# Fitting a nanobody to a PilZ domain protein

The target is a PilZ domain-containing protein from Planococcus.

Target sequence: MSDNRREFFRVSFVRAITGKVGLSEKEEVLVDISSLSAGGLVFEAYLDFALYEQVICSFELLGEPFQLEGKIIRKVAKEHNFEYAVQFNAGQRSVSKLFQQLNTYQIRKRKSVLND

Starting nanobody, numbered sequentially along the chain: EVQLVESGGRLVRTGGSLRLSCAASGFRFSDYTVGWFRQAPGKEREVVAAIIIEHDTTQHADSVKGRFTISRDNAKNTVYLQMNSLKPEDTAVYYCAASDRHILKRSNVDYWGQGTQVTVSS

The predicted pose of the binder on its target:
Amino acid sequence: MSDNRREFFRVSFVRAITGKVGLSEKEEVLVDISSLSAGGLVFEAYLDFALYEQVICSFELLGEPFQLEGKIIRKVAKEHNFEYAVQFNAGQRSVSKLFQQLNTYQIRKRKSVLND
Amino acid sequence: EVQLVESGGRLVRTGGSLRLSCAASGFRFSDYTVGWFRQAPGKEREVVAAIIIEHDTTQHADSVKGRFTISRDNAKNTVYLQMNSLKPEDTAVYYCAASDRHILKRSNVDYWGQGTQVTVSS
């Protein structure tokens, strides 16, 4: 059976967008999000999170706020910081909403490039 | 107009100390991460230290941790690099850099200073 388990297309940001990631709503740190899909995100931070740690991710896309729980599934040490991948624990409604906003973002990005 | 003006680079002996300064103007200081890169002859420019100005969050490269300390003075819009226990391998041109992202990387720097030479002898 062929499985499109990359089922969510991924937006890579030319310039990382601001987000917050933490173990609770009260203990979030500022991070740089480099890519985002309806199923997860990739971010960089100075803070050392543990692999498989449960986190809350907060960010805005096209002015709309999102707050999604997830699990760190990849951690890469870099020269002075870390890169992380998060897999969201999103319900069907949250997935649909985020996917819709990501699609709108991609359409607007394509229009901006073509107008250059 | 954005300016980053470095000062303090000079010749020092091994084991010596030096403080670099970077005076910033032309942007809202608290919105930026500011820091230092260095480039030794024949090497790529590498990050040395960074500070997220609004949160006073600092990070140092492993090669300088414990010897160098980045700090800021918000009243003067100035970032400092205190360099102690200097070694010949610290010899480089040191550049001040600013980014509106939180993690300071060569690829996301918005503004560079002109550089100041630090030379550590014998």

All structures and binding outcomes here are computed predictions, and none has been measured.

## The loops facing target Y46 and D32

The first candidate makes two replacements in the binder, I52->P and L104->V. In the starting design, our initial parent, I52 of CDR2 rests against target Y46, while the backbone of L104 in CDR3 hydrogen-bonds to target Y46 and H80. Predicted binding strength shrinks sharply, and the parent stays. No reliable bound arrangement emerges. Proline may distort CDR2, or valine may suit CDR3 poorly, but their effects cannot be separated.

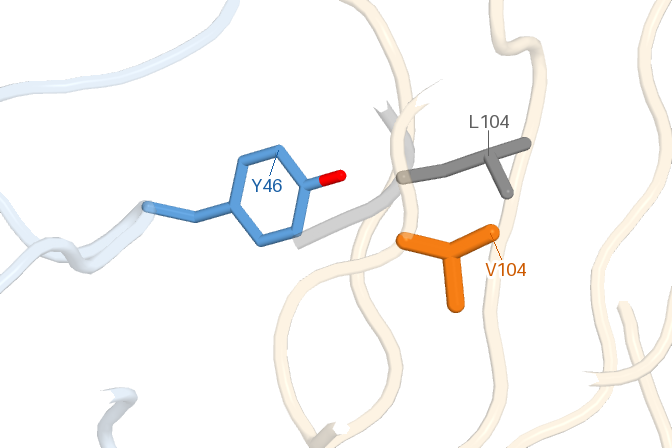
L104->V beside target Y46, with the old side chain in gray, the new one in orange and target residues in blue. Each close-up shows one of several predicted models, with close polar atoms joined by dashes; the discussion ignores those that don't recur across predictions.

L104->W changes only the residue whose backbone bonds to target Y46 and H80. Of the two, the parent is predicted to be the far better binder. The candidate cannot be placed on the target with confidence, perhaps because the broad indole ring needs more room than leucine.

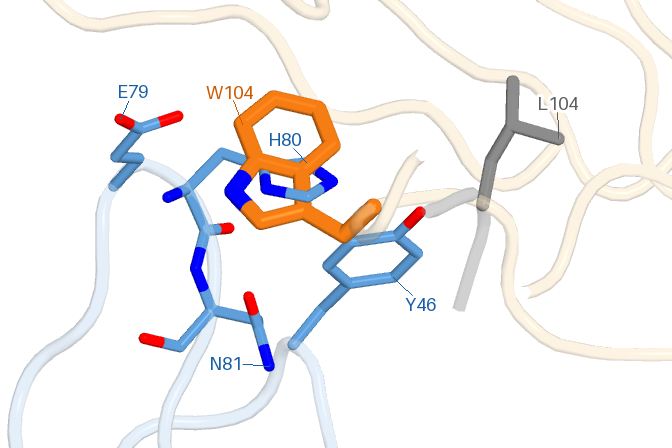
L104->W laid onto the parent's pose, with target Y46, E79, H80 and N81.

H102->V replaces a CDR3 histidine that touches target T18, L30 and D32, hydrogen-bonding to D32 through both side chain and backbone. In silico, this should raise affinity, and the candidate becomes the parent. Valine keeps the backbone bond and lies along target L30, V31 and D32. Its compact, branched shape favors an extended backbone and probably suits this strand well enough to offset the lost side-chain bond. Elsewhere, binder E46 now sits near the similarly charged target E79.

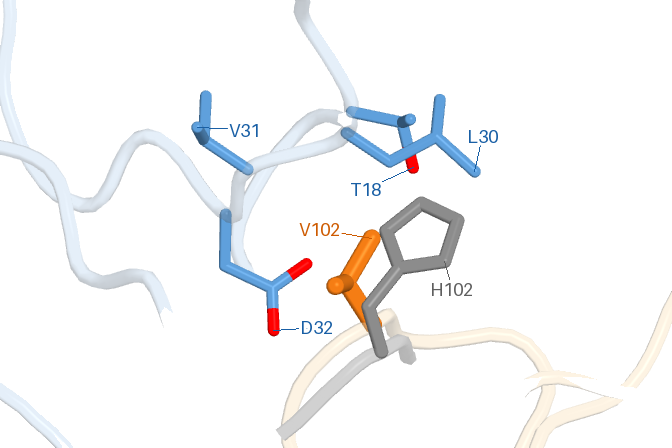
H102->V with target T18, L30, V31 and D32.

## Around target H80 and E44

A50->S and Q59->R both alter CDR2, where A50 grazes target Y46 and Q59 leans on target Y46 and H80. Modelled binding weakens greatly, so neither is kept. There is no dependable complex to inspect. Arginine's length and charge may fit badly against the two rings, though the more polar serine could also contribute.

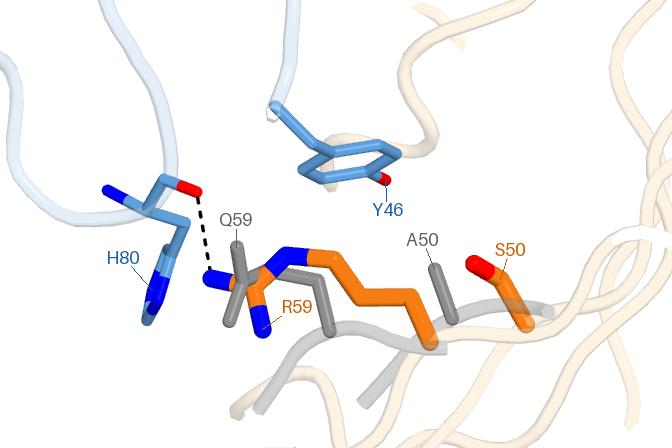
Q59->R and A50->S with target Y46 and H80.

K105->N replaces the CDR3 lysine that forms a salt bridge with target E44. Between parent and candidate, the prediction strongly favors the parent. The candidate's position on the target is uncertain. Asparagine is short and neutral, so it probably lacks both the reach and the charge to pair with the glutamate.

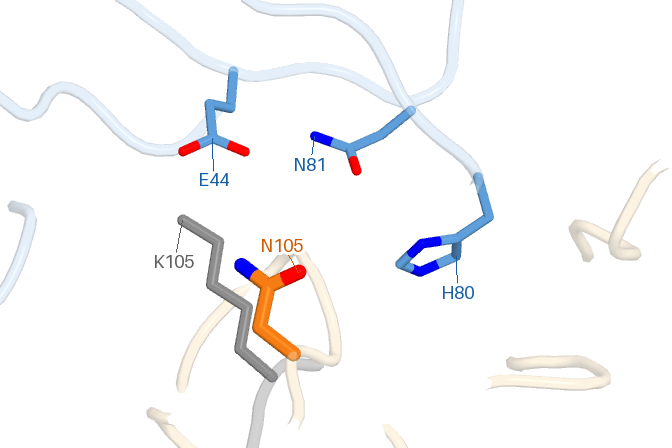
K105->N with target E44, H80 and N81.

I103->G removes a CDR3 side chain nestled among target E44, A45, Y46 and N81, at a position whose backbone bonds to target D32. By calculation, this should lower affinity steeply, and it is dropped. No convincing complex forms in the model. Glycine likely leaves a hollow and loosens the loop.

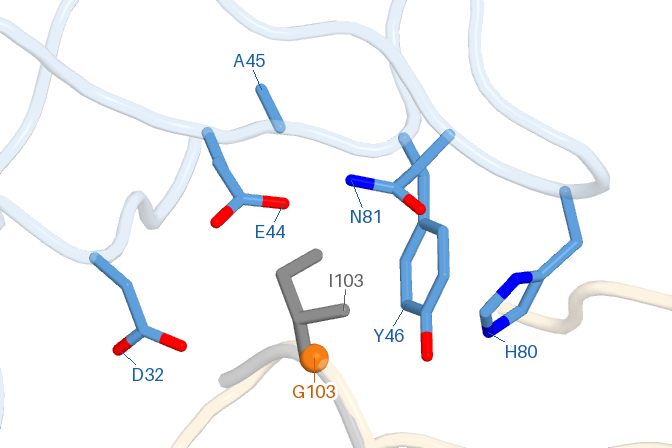
I103->G laid onto the parent's pose, with target D32, E44, A45, Y46, H80 and N81.

V102->W and I103->R change both residues that make backbone bonds to target D32. V102 also touches target L30 and V31, and I103 fills the space beside target A45 and Y46. Expected binding strength falls a long way, leaving the parent in place. The bound geometry is unresolved. Either larger side chain might crowd the site, and partly burying arginine's charge could add a cost.

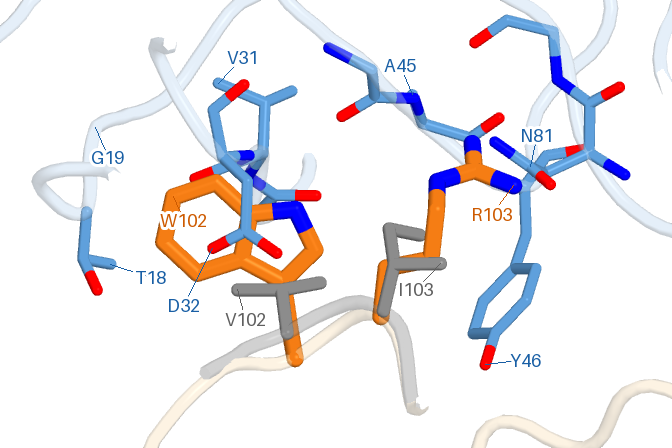
V102->W and I103->R laid onto the parent's pose, with target residues including L30, V31, D32, E44 and Y46.

## Beside target R15 and L30

R28->T comes paired with D100->S. R28 in CDR1 has no lasting contact with the target, while D100 in CDR3 forms a salt bridge with target R15. Of the two designs, the candidate is the better predicted binder, and both replacements carry forward. T28 also makes no consistent contact, and S100 hydrogen-bonds to target R15. A small neutral partner may be enough here because binder D110 also pairs with that arginine, but neither replacement can take the credit alone.

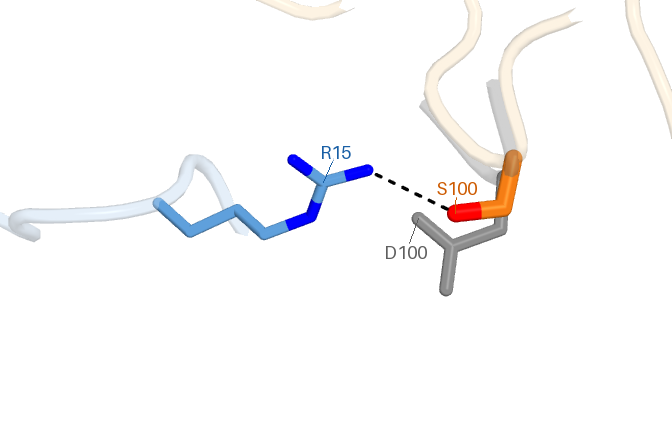
D100->S beside target R15.

H55->T replaces a CDR2 histidine that presses against target L30. In the model, this should increase affinity, making the candidate the new parent. Threonine only brushes that leucine, so the contacts do not explain the gain.

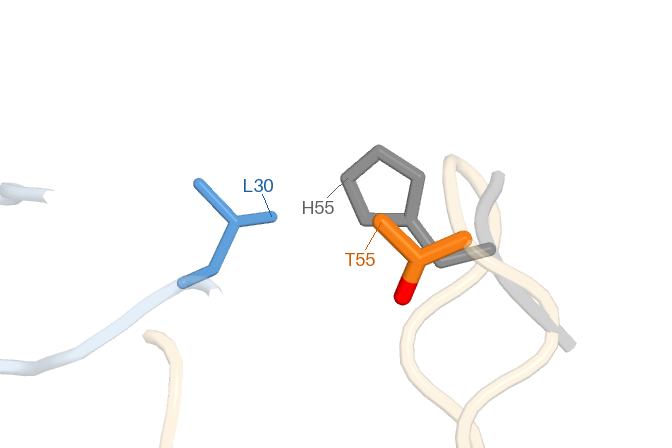
H55->T beside target L30.

S100->W and V102->M replace the serine bonded to target R15 and the valine lying along target L30, V31 and D32. Computed binding strength drops heavily, and the parent is retained. The model offers no trustworthy placement. Tryptophan may crowd the arginine, or flexible methionine may fit the strand less neatly than valine.

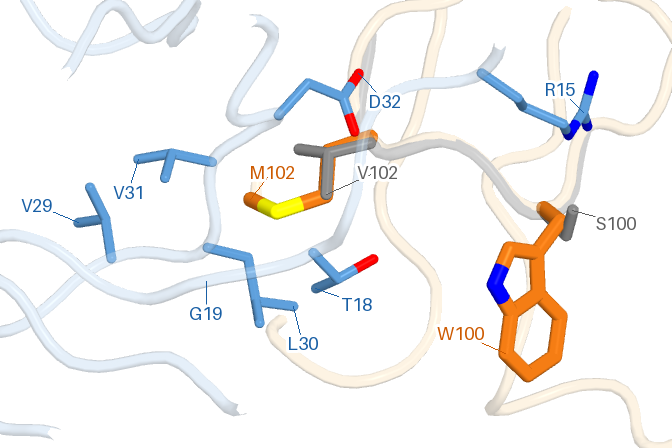
V102->M and S100->W laid onto the parent's pose, with target residues including R15, T18, L30, V31 and D32.

## Along CDR3

L104->I swaps in leucine's isomer at a position whose backbone, in this parent, bonds to target Y46. Neither design is clearly the better predicted binder, so leucine stays. Isoleucine preserves the backbone bond, and binder R101 gains a salt bridge to target D32 without evident benefit. Similar size and hydrophobicity probably explain the tolerance.

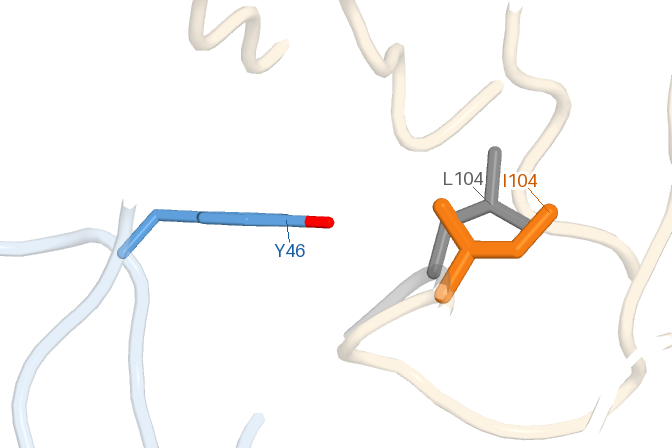
L104->I beside target Y46.

L104->N puts an amide side chain at the same position, where the parent's backbone bonds to target Y46. In silico, this should greatly reduce affinity, and it is not kept. No well-defined complex results. Asparagine is roughly leucine's shape but polar. Taken with tryptophan and isoleucine, this suggests that a medium-sized hydrophobic side chain helps hold the loop in shape, even though the contact runs through the backbone.

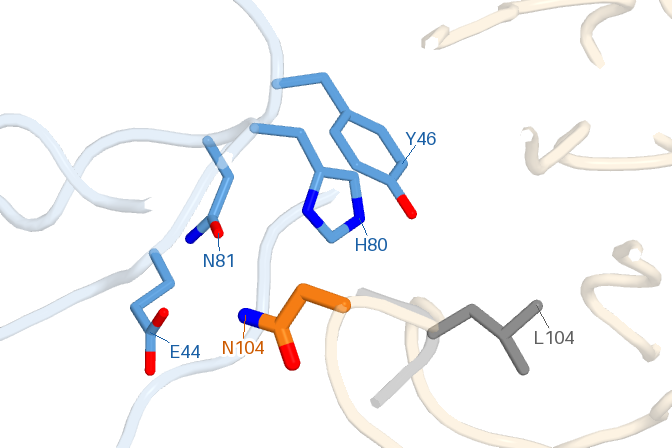
L104->N laid onto the parent's pose, with target E44, Y46, H80 and N81.

R101->K is combined with N108->D. Binder R101 lies against target R15, despite their like charges, and target A16. It also hydrogen-bonds to that alanine's backbone and to target T18, while binder N108 only skims target R15. Predicted binding strength shrinks, and the parent stands. K101 still touches target R15 and A16 and reaches target D32, but loses those hydrogen bonds, and D108 remains marginal. Lysine probably cannot reproduce the bonding of arginine's forked tip, although the aspartate may share the blame.

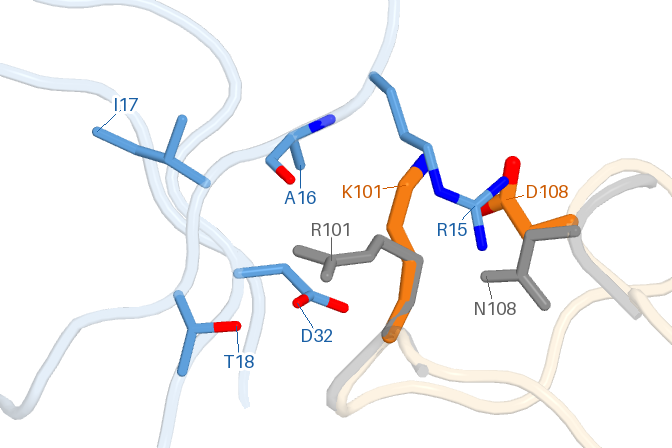
R101->K and N108->D with target R15, A16, I17, T18 and D32.

V102->G removes the side chain that meets target L30, V31 and D32. Of the pair, the parent is expected to bind much better. The candidate has no reliable docking position. Glycine could in principle keep the backbone bond, so the loss likely reflects missing packing and a floppier loop.

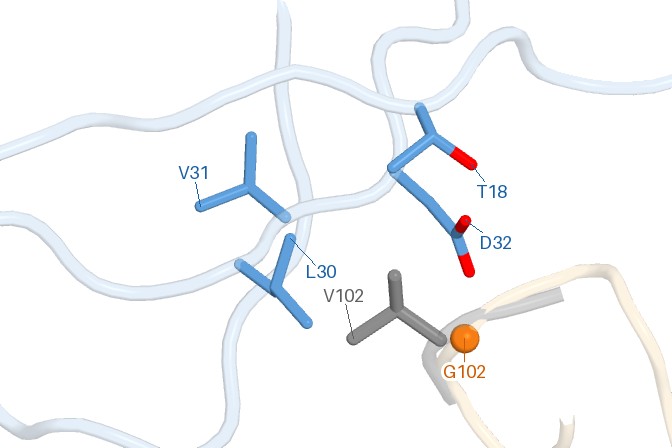
V102->G laid onto the parent's pose, with target T18, L30, V31 and D32.

N108->P changes the asparagine that makes glancing contact with target R15. By calculation, this should cut affinity severely, and asparagine is retained. The binding mode becomes uncertain, which losing so light a contact hardly explains. Proline restricts the backbone and lacks an amide hydrogen, so it may reshape CDR3.

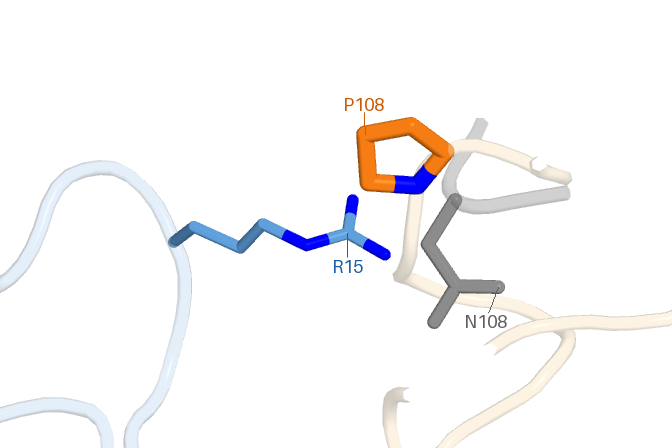
N108->P laid onto the parent's pose, beside target R15.

K105->V puts a branched hydrophobic residue in place of the lysine paired with target E44. Modelled binding strength declines sharply, and the parent stays. Valine makes no stable target contact, and binder R101 loses its hydrogen bond to target T18. As with asparagine, the missing salt bridge is the likely cause.

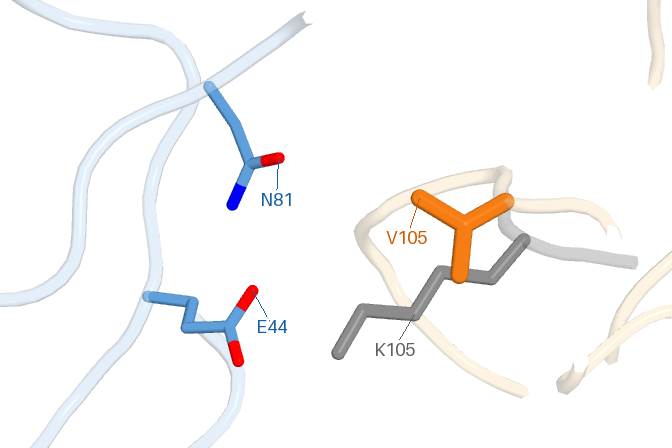
K105->V with target E44 and N81.

## What this target wants from a binder

The best design in the series carries R28->T, H55->T, D100->S and H102->V. It is predicted to bind far better than the start, with a confidently modelled interface.

Final sequence: EVQLVESGGRLVRTGGSLRLSCAASGFTFSDYTVGWFRQAPGKEREVVAAIIIETDTTQHADSVKGRFTISRDNAKNTVYLQMNSLKPEDTAVYYCAASSRVILKRSNVDYWGQGTQVTVSS

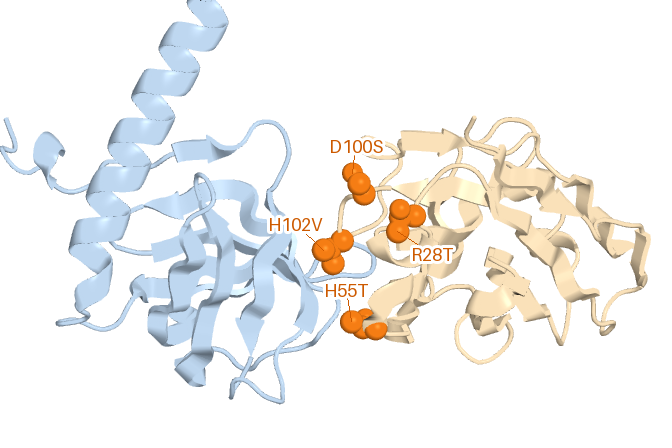
The whole final complex, with the target in pale blue, the binder in pale orange and the side chains that differ from the start as orange spheres.

The predictions favor an interface carried by CDR3, with a run of aliphatic side chains at its center. Valine at binder position 102 follows the target strand from L30 to D32, isoleucine at 103 fills the space by target A45 and Y46, and leucine or isoleucine suits 104. Each also hydrogen-bonds to the target through its backbone.

Around this core, the favored contacts are polar. Binder K105 pairs with target E44, and binder R101 bonds to target A16 and T18. Target R15 is met by binder D110 and a serine at 100, which is tested only alongside threonine at 28. Outside CDR3, binder V47, I52 and Q59 cover target Y46 and H80, and threonine is preferred to histidine at binder position 55.

The predictions argue against glycine at binder positions 102 or 103, tryptophan or asparagine at 104, losing the positive charge at 105, and proline at 108. Larger side chains at 100, 102 and 103, lysine at 101, proline at 52 and arginine at 59 also look unfavorable, though that evidence comes only from paired replacements.